The target was signal recognition particle 9 kDa protein from Nematoda.

Target sequence: MTYFTNWDEFVKAVEKLHSMKPESCRFVTKYNHRDGKLSMKMTDDVVCVQFSTNQLQDVKRLEKLSASLMRSMVSFS

Starting antibody Fv, numbered sequentially along each chain: VH: EVQLVESGGGLVKPGGSLKLSCAASGFTFSSVYMSWVRQSPEKRLEWVAEVLRLGGAKYYPDTLTGRFTISRDNAKNTLYLEMTSLRSEDTAMYYCASTGGGFDYWGQGTLVTVSA VL: DIVMTQSPSSLAVSVGEKVTMSCRSSQSFSESDVSKMYIAWFQQKPGQSPKMLIYWISNRASGVPDRFTGSGSGTDFTLTISSVQAEDLAVYYCKQDYLKSTFGGGTKLEIK

Predicted structure:
């Protein structure tokens, strides 16, 4: 599991992992109400990349990334 | 069949500007991230710009930041590279490419010559 | 920038010989599981655009013959051609694609 602290590095790692075999990837978002931390993870069960934040500006980035992933999966159908 | 066709290259004077285009067909353009890669007369390969599929993030080498701008129009299946303040060291064959994951798409290249 | 250093810069071999060429990065990429995603090898035959041979250190691209093998870890990566054929005359480039991609300087393979 690789934990990224830089957003651009995380986004590019997600792009590279997902573009390989999108159907083999899982995208997971978890919010912890107790510490206000939002985590996002992408994995193909071999490689796992993760980013965590408690900052509101990063939450908006994560929402936009999630929407982009969902659109890319739907546009193939 | 997959096609990437670059256009817009040519002869330009130092300090000039040029906009390259890459027309894509034969695959789902919006589903891949796209790059521009140039090859110098000495055969050195250099990545010059990339635009991600996800979120539209754009990346450039530090030495080219501010001079080159990549963009894509998914509705027209077209990738662009806008180059400004051109210098002689920018003389190269410019390839449109997508090589992420298992994809290996390259165009034939368009030649840019920067000469006084 | 991450510098990718290839060696040798050129070599000449006979058909049927084994060839190994190397690529070294100036820094390691993130933790082990992710680092493989960033390394690829390309072949460029005379007069042609580059063509991917290997991605993720060791995975052959579609249509690439079994004689091409990629390996490596950390900062050291290799491309091996187990039995060189005449059509393997090309320049071979390694590439890292962590955030801002860089290519190695290339290894020119000539056939005696």

All structures and outcomes reported here were predicted by computation, and none was measured experimentally.

The complex of the target with the VH L52V mutant was predicted to be looser than with the starting design, the initial running best. In CDR-H2, VH Leu52 had packed against Val11 and Glu15 on a target helix. The mutant had no reliable pose, but the shorter valine may have failed to reach this surface.

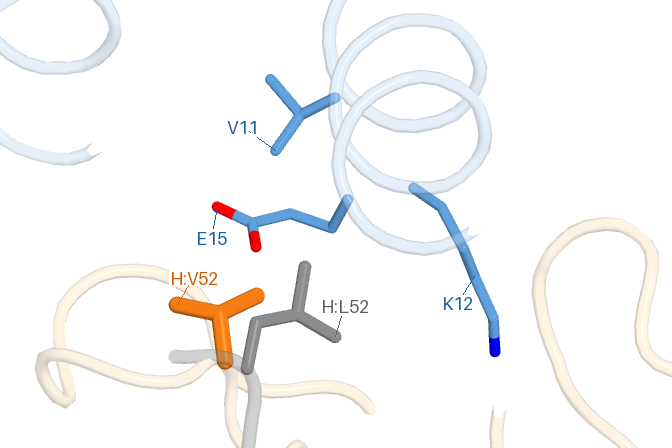
VH L52V is shown with target Val11, Lys12 and Glu15, with the old side chain in gray, the new one in orange and target residues in blue. These views use one predicted model apiece and draw its polar contacts as dashes; some don't hold up in repeat predictions, and the text doesn't count them.

The mutant combining VH Y59N, VH G101D and VL D97T was predicted to bind far less avidly than the running best. VH Tyr59 had rested on target Asp8, VH Gly101 had grazed Ser19 and Met20, and VL Asp97 had formed salt bridges with Lys12 and Lys16. No dependable pose emerged. Losing the carboxylate was a plausible cause, although the replacements were not tested separately.

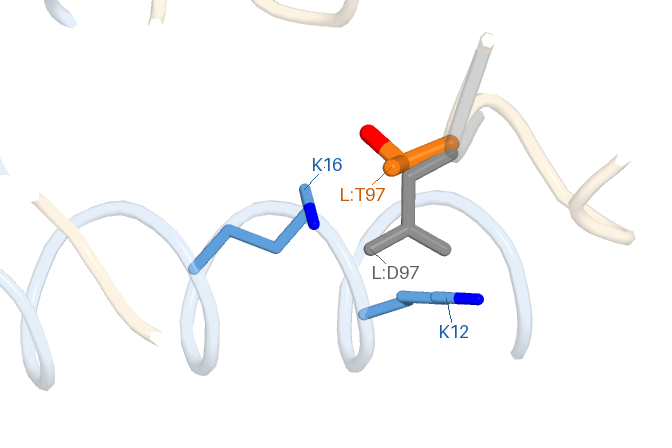
VL D97T is overlaid on the earlier design's pose, with target Lys12 and Lys16.

For VH G55H, the computed binding outlook was neutral. VH Gly55 had made a backbone hydrogen bond with target Ser68. Histidine made one with Lys64 instead and packed against Trp7, Val11, Lys64 and Leu65, while VH Leu54 took over the Ser68 bond. Gains were perhaps offset by losses elsewhere, including VH Ser31 against target Phe76. The site evidently had room for a side chain, but glycine was retained.

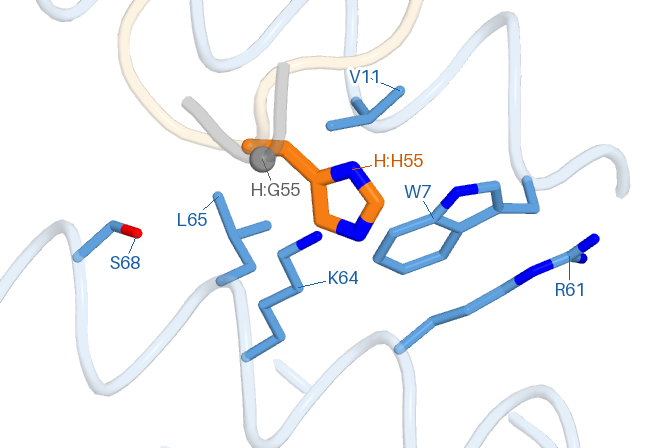
VH G55H is shown with target Trp7, Val11, Arg61, Lys64, Leu65 and Ser68.

The VL Y55M mutant looked like a step backward in predicted binding. VL Tyr55, a framework residue, had lain against target Met20. The mutant could not be placed with confidence, but a flexible methionine may have offered Met20 a poorer surface than a flat aromatic ring.

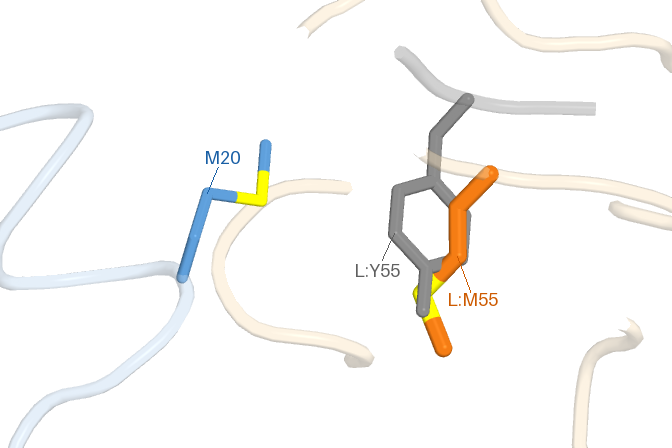
VL Y55M is shown with target Met20.

With VL L99G, the modelled complex was much looser than with the running best. In CDR-L3, VL Leu99 had packed along target Asp8, Glu9 and Lys12 and made a backbone hydrogen bond with Lys12. The mutant's pose was unresolved. Glycine presumably gave up the packing and may have made the loop more flexible.

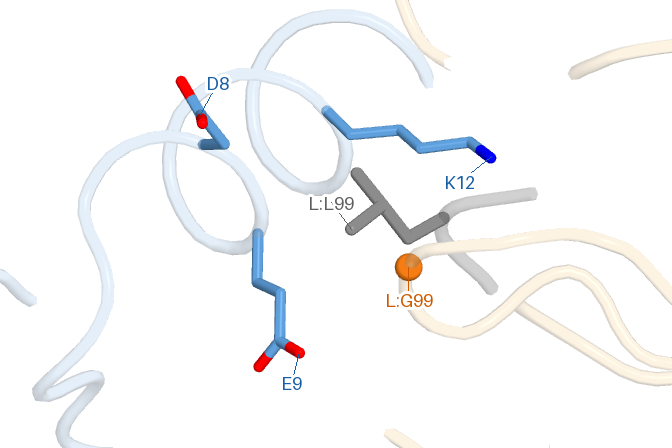
VL L99G is shown with target Asp8, Glu9 and Lys12.

The VL L99Q mutant was also expected to bind far less avidly than the running best, and its pose was uncertain. Glutamine offered comparable bulk with a polar tip, so size alone seemed insufficient. Leucine probably suited the site by covering the aliphatic portions of target Asp8, Glu9 and Lys12.

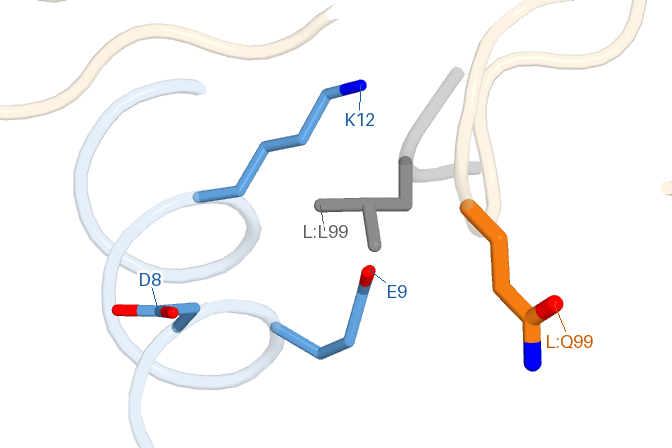
VL L99Q is shown with target Asp8, Glu9 and Lys12.

For VH L54N with VL E31A and VL D33L, the predicted binding outlook was negative. VH Leu54 had packed against target Glu15, Leu65, Ser68 and Leu69, whereas the two VL residues in CDR-L1 had only brushed the target near its N-terminus. No trustworthy pose was obtained. A polar asparagine seemed ill suited to the leucine-lined patch, but its effect was not isolated.

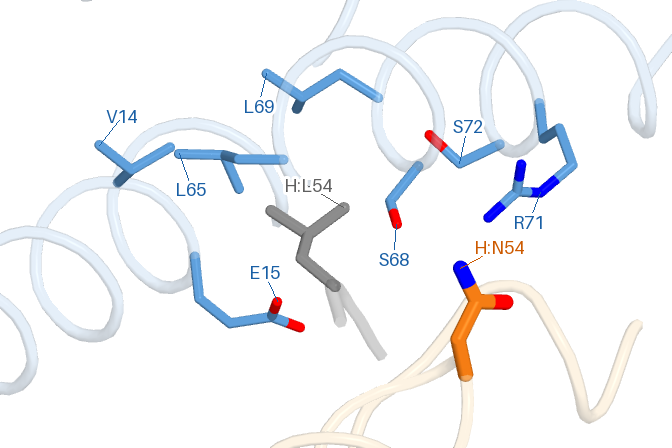
VH L54N is overlaid on the earlier design's pose, with target residues including Val14, Glu15, Leu65, Ser68 and Leu69.

The VL M37Y mutant appeared to be a setback in computed binding. In CDR-L1, VL Met37 had contacted target Ala13, Lys16 and Leu17. Without a reliable mutant pose the cause remained open, although the tyrosine hydroxyl may have been hard to accommodate on this largely nonpolar surface.

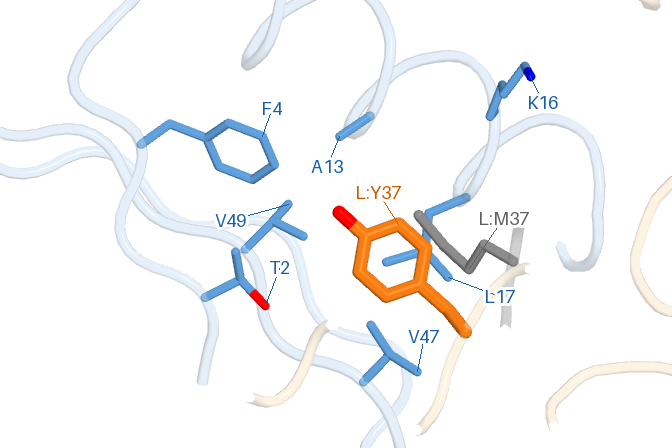
VL M37Y is shown with target residues including Ala13, Lys16, Leu17 and Val47.

The complex bearing VH Y33R was predicted to be tighter, and this mutant became the running best. In CDR-H1, VH Tyr33 had packed on target Glu15 and hydrogen-bonded to Lys16. Arginine kept the Glu15 contact but brought its positive charge near Lys12 and Lys16, while VL Met37 gained a backbone hydrogen bond with Lys16. Nearby acidic residues may have tempered the repulsion, but the contacts did not clearly explain the improvement.

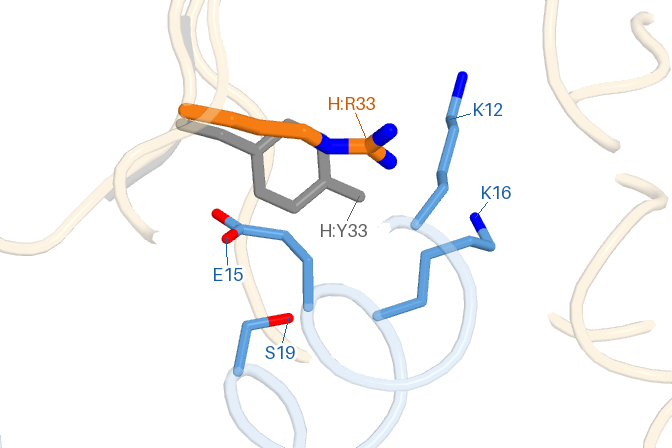
VH Y33R is shown with target Lys12, Glu15, Lys16 and Ser19.

The VH L54I mutant was expected to bind about as well as the running best and was not adopted. Like leucine, isoleucine packed against target Val14, Glu15, Leu65 and Leu69 and made a backbone hydrogen bond with Glu15, losing only the Ser68 contact. This patch between helices apparently accepted either branched hydrophobic side chain.

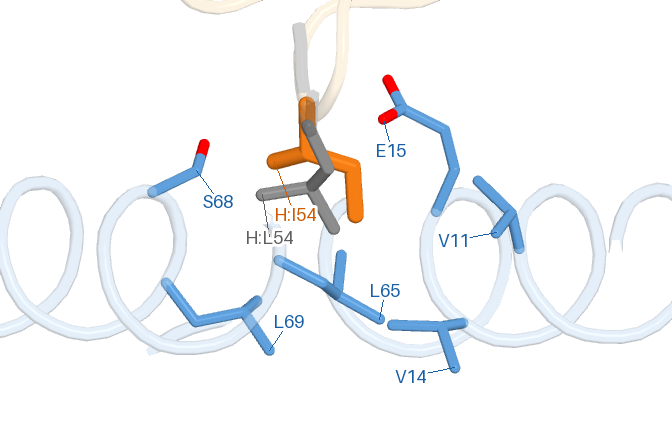
VH L54I is shown with target Val11, Val14, Glu15, Leu65, Ser68 and Leu69.

For VH T28A, VH L54I and VH Y59L together, the modelled binding outlook was negative. VH position 28 had no persistent target contact before or after, and VH Leu59 still touched target Asp8. VH Ile54 filled the hydrophobic patch but lacked the Glu15 hydrogen bond, and VL lost packing against target Thr2, Ala13 and Met20. Because L54I alone had been neutral, the other replacements or their combination with it were probably responsible.

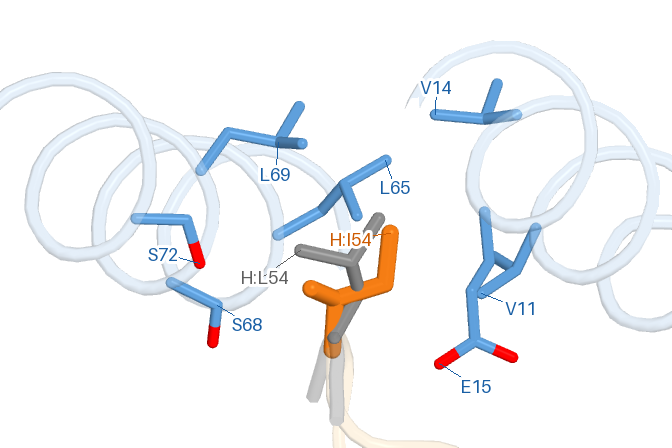
VH L54I is shown with target residues including Val14, Glu15, Leu65, Ser68 and Leu69.

The VL Y98D mutant represented a large step backward in predicted binding. In CDR-L3, VL Tyr98 had both packed against and hydrogen-bonded to target Glu9. The mutant could not be positioned reliably, but a short acidic side chain facing this glutamate would probably have been repelled.

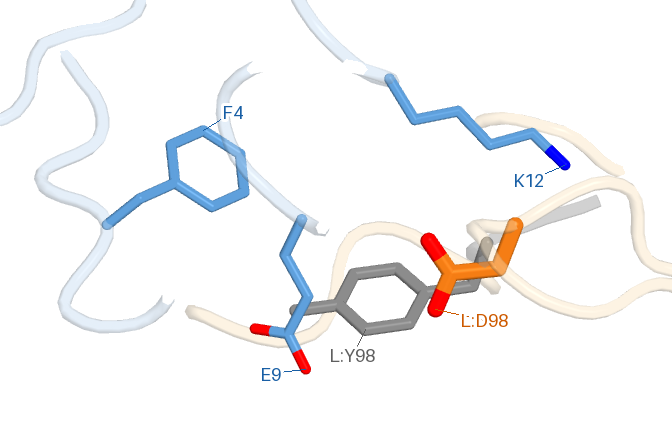
VL Y98D is overlaid on the earlier design's pose, with target Phe4, Glu9 and Lys12.

With VL Y98F, the computed complex was looser than with the running best. Phenylalanine preserved the packing against target Glu9 but, lacking the hydroxyl, lost the hydrogen bond. The comparison suggested that Glu9 favored a polar partner over packing alone.

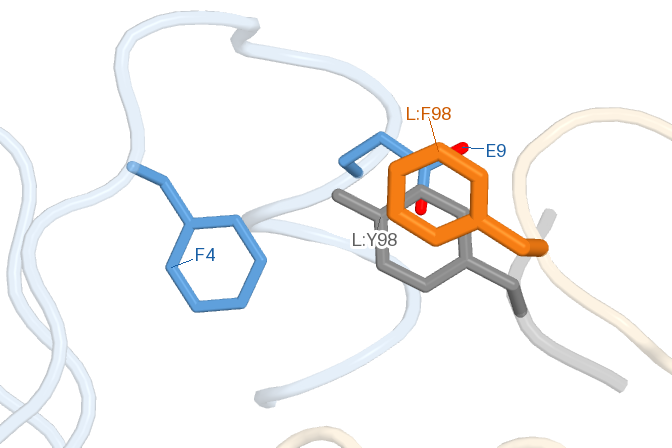
VL Y98F is shown with target Phe4 and Glu9.

The VH L54A mutant was predicted to bind less avidly than the running best. Alanine only skimmed target Ser68 and Arg71, giving up leucine's contacts with Val14, Glu15, Leu65 and Leu69. Backbone hydrogen bonds between VH Arg53 and target Glu15, and between VL Met37 and target Lys16, also disappeared. A larger hydrophobic side chain seemed necessary to anchor the loop.

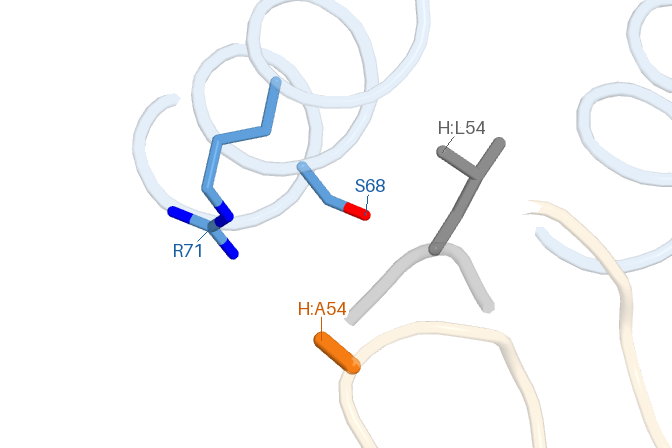
VH L54A is shown with target Ser68 and Arg71, with the old binder overlaid on the new pose.

For VL Y98K, the predicted binding outlook was positive, and the mutant became the running best. Lysine kept the packing against target Glu9 and exchanged tyrosine's hydrogen bond for a salt bridge. Elsewhere, VL Val34 reached target Phe4, while VH Leu52 lost Val11. Together with the aspartate and phenylalanine results, this suggested that the position favored a hydrogen-bond donor, preferably a positively charged one.

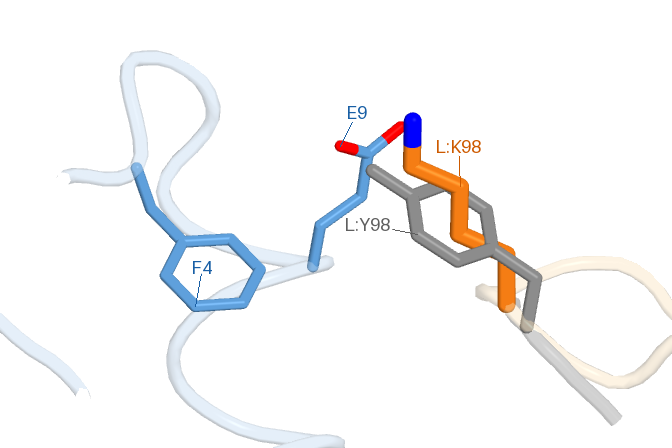
VL Y98K is shown with target Phe4 and Glu9.

The mutant carrying VH G55I, VH T99Y and VL M37F looked like an improvement in modelled binding and became the running best. VH Ile55 added packing against target Val11, Lys64 and Leu65 where glycine had made only backbone hydrogen bonds. VL Phe37 kept Lys16, lost Ala13 and gained Leu17 and Val47, without the hydroxyl of the tyrosine tried earlier. VH position 99 remained without lasting target contact. VH Arg33 also no longer lay close to target Lys12. Added nonpolar packing was a plausible explanation, but no single replacement could be credited.

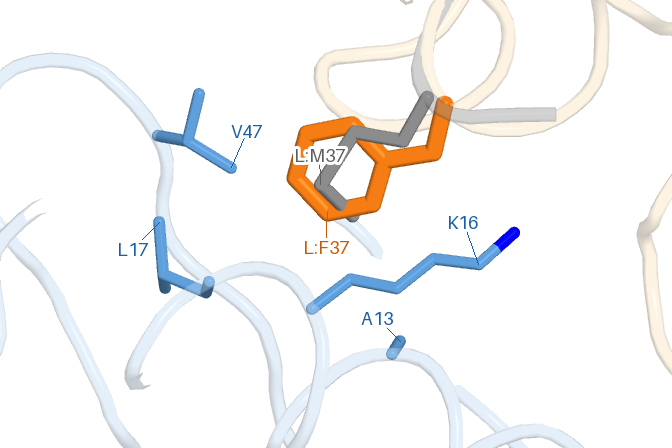
VL M37F is shown with target Ala13, Lys16, Leu17 and Val47.

When VL L99Q was introduced into this background, the predicted complex was looser than with the running best. Glutamine retained contact with target Asp8 and Glu9 and the backbone hydrogen bond with Lys12, but lost leucine's packing on Lys12. VH Arg33 lost its packing against target Glu15 and Lys16 and again approached the like-charged Lys12. Nonpolar cover for that lysine again appeared to matter.

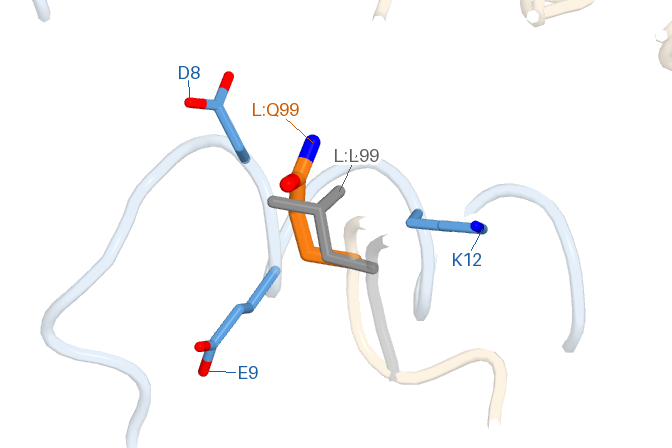
VL L99Q is shown with target Asp8, Glu9 and Lys12.

The mutant combining VL V34P, VL F37I and VL K98Y was expected to bind far less avidly than the running best. VL Val34 had packed on target Thr2 and Phe4, and VL Phe37 on Lys16, Leu17 and Val47, but neither replacement held a consistent contact. VL Lys98 had by then only grazed target Glu9 and Lys12, and tyrosine was similarly peripheral. Disruption of CDR-L1 packing probably contributed, although the individual effects were not separated.

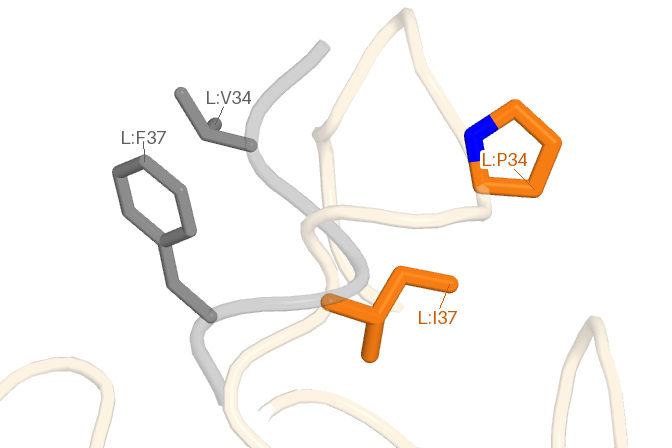
VL F37I and VL V34P are shown with the old binder overlaid on the new pose, with no target residue near enough to be drawn.

The best design overall carried VH Y33R, G55I and T99Y with VL M37F and Y98K. It was predicted to bind far better than the starting design, with moderate confidence in the modelled interface.

Final sequence: VH: EVQLVESGGGLVKPGGSLKLSCAASGFTFSSVRMSWVRQSPEKRLEWVAEVLRLIGAKYYPDTLTGRFTISRDNAKNTLYLEMTSLRSEDTAMYYCASYGGGFDYWGQGTLVTVSA VL: DIVMTQSPSSLAVSVGEKVTMSCRSSQSFSESDVSKFYIAWFQQKPGQSPKMLIYWISNRASGVPDRFTGSGSGTDFTLTISSVQAEDLAVYYCKQDKLKSTFGGGTKLEIK

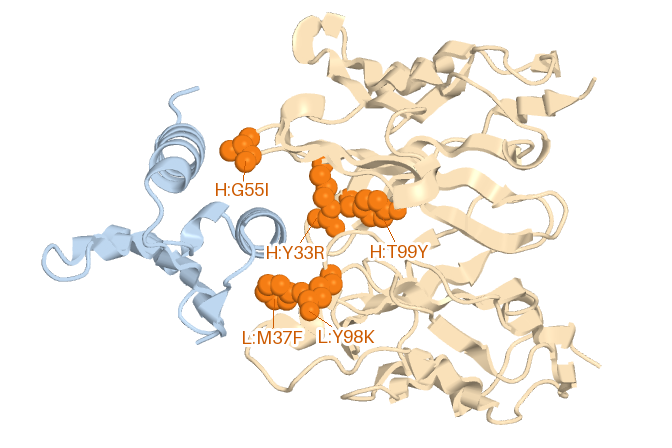
The final complex is shown with the target in pale blue, the binder in pale orange and side chains differing from the start as orange spheres.

Overall, the predictions favored a binder that matched the charges along the target helix from Asp8 to Lys16 and covered the nonpolar surfaces beside it. Acidic VH Glu50 and VL Asp97 paired with target Lys12, the latter also with Lys16, and VH Arg53 paired with Glu15. Lysine was preferred at VL 98 near target Glu9, although its salt bridge did not persist in the final model. Arginine was favored at VH 33 for reasons that remained unclear.

For packing, the predictions favored leucine at VH 52 and VL 99, leucine or isoleucine at VH 54 against target Leu65 and Leu69, and tyrosine at VL 55 against Met20. Isoleucine at VH 55 and phenylalanine at VL 37 were supported only as part of a combination. The predictions argued against shortening the leucines, making VL 99 polar, placing an acid or phenylalanine at VL 98 and placing tyrosine at VL 37. With less certainty, they also disfavored removing the charge of VL Asp97 or disturbing the CDR-L1 packing at VL 34 and 37.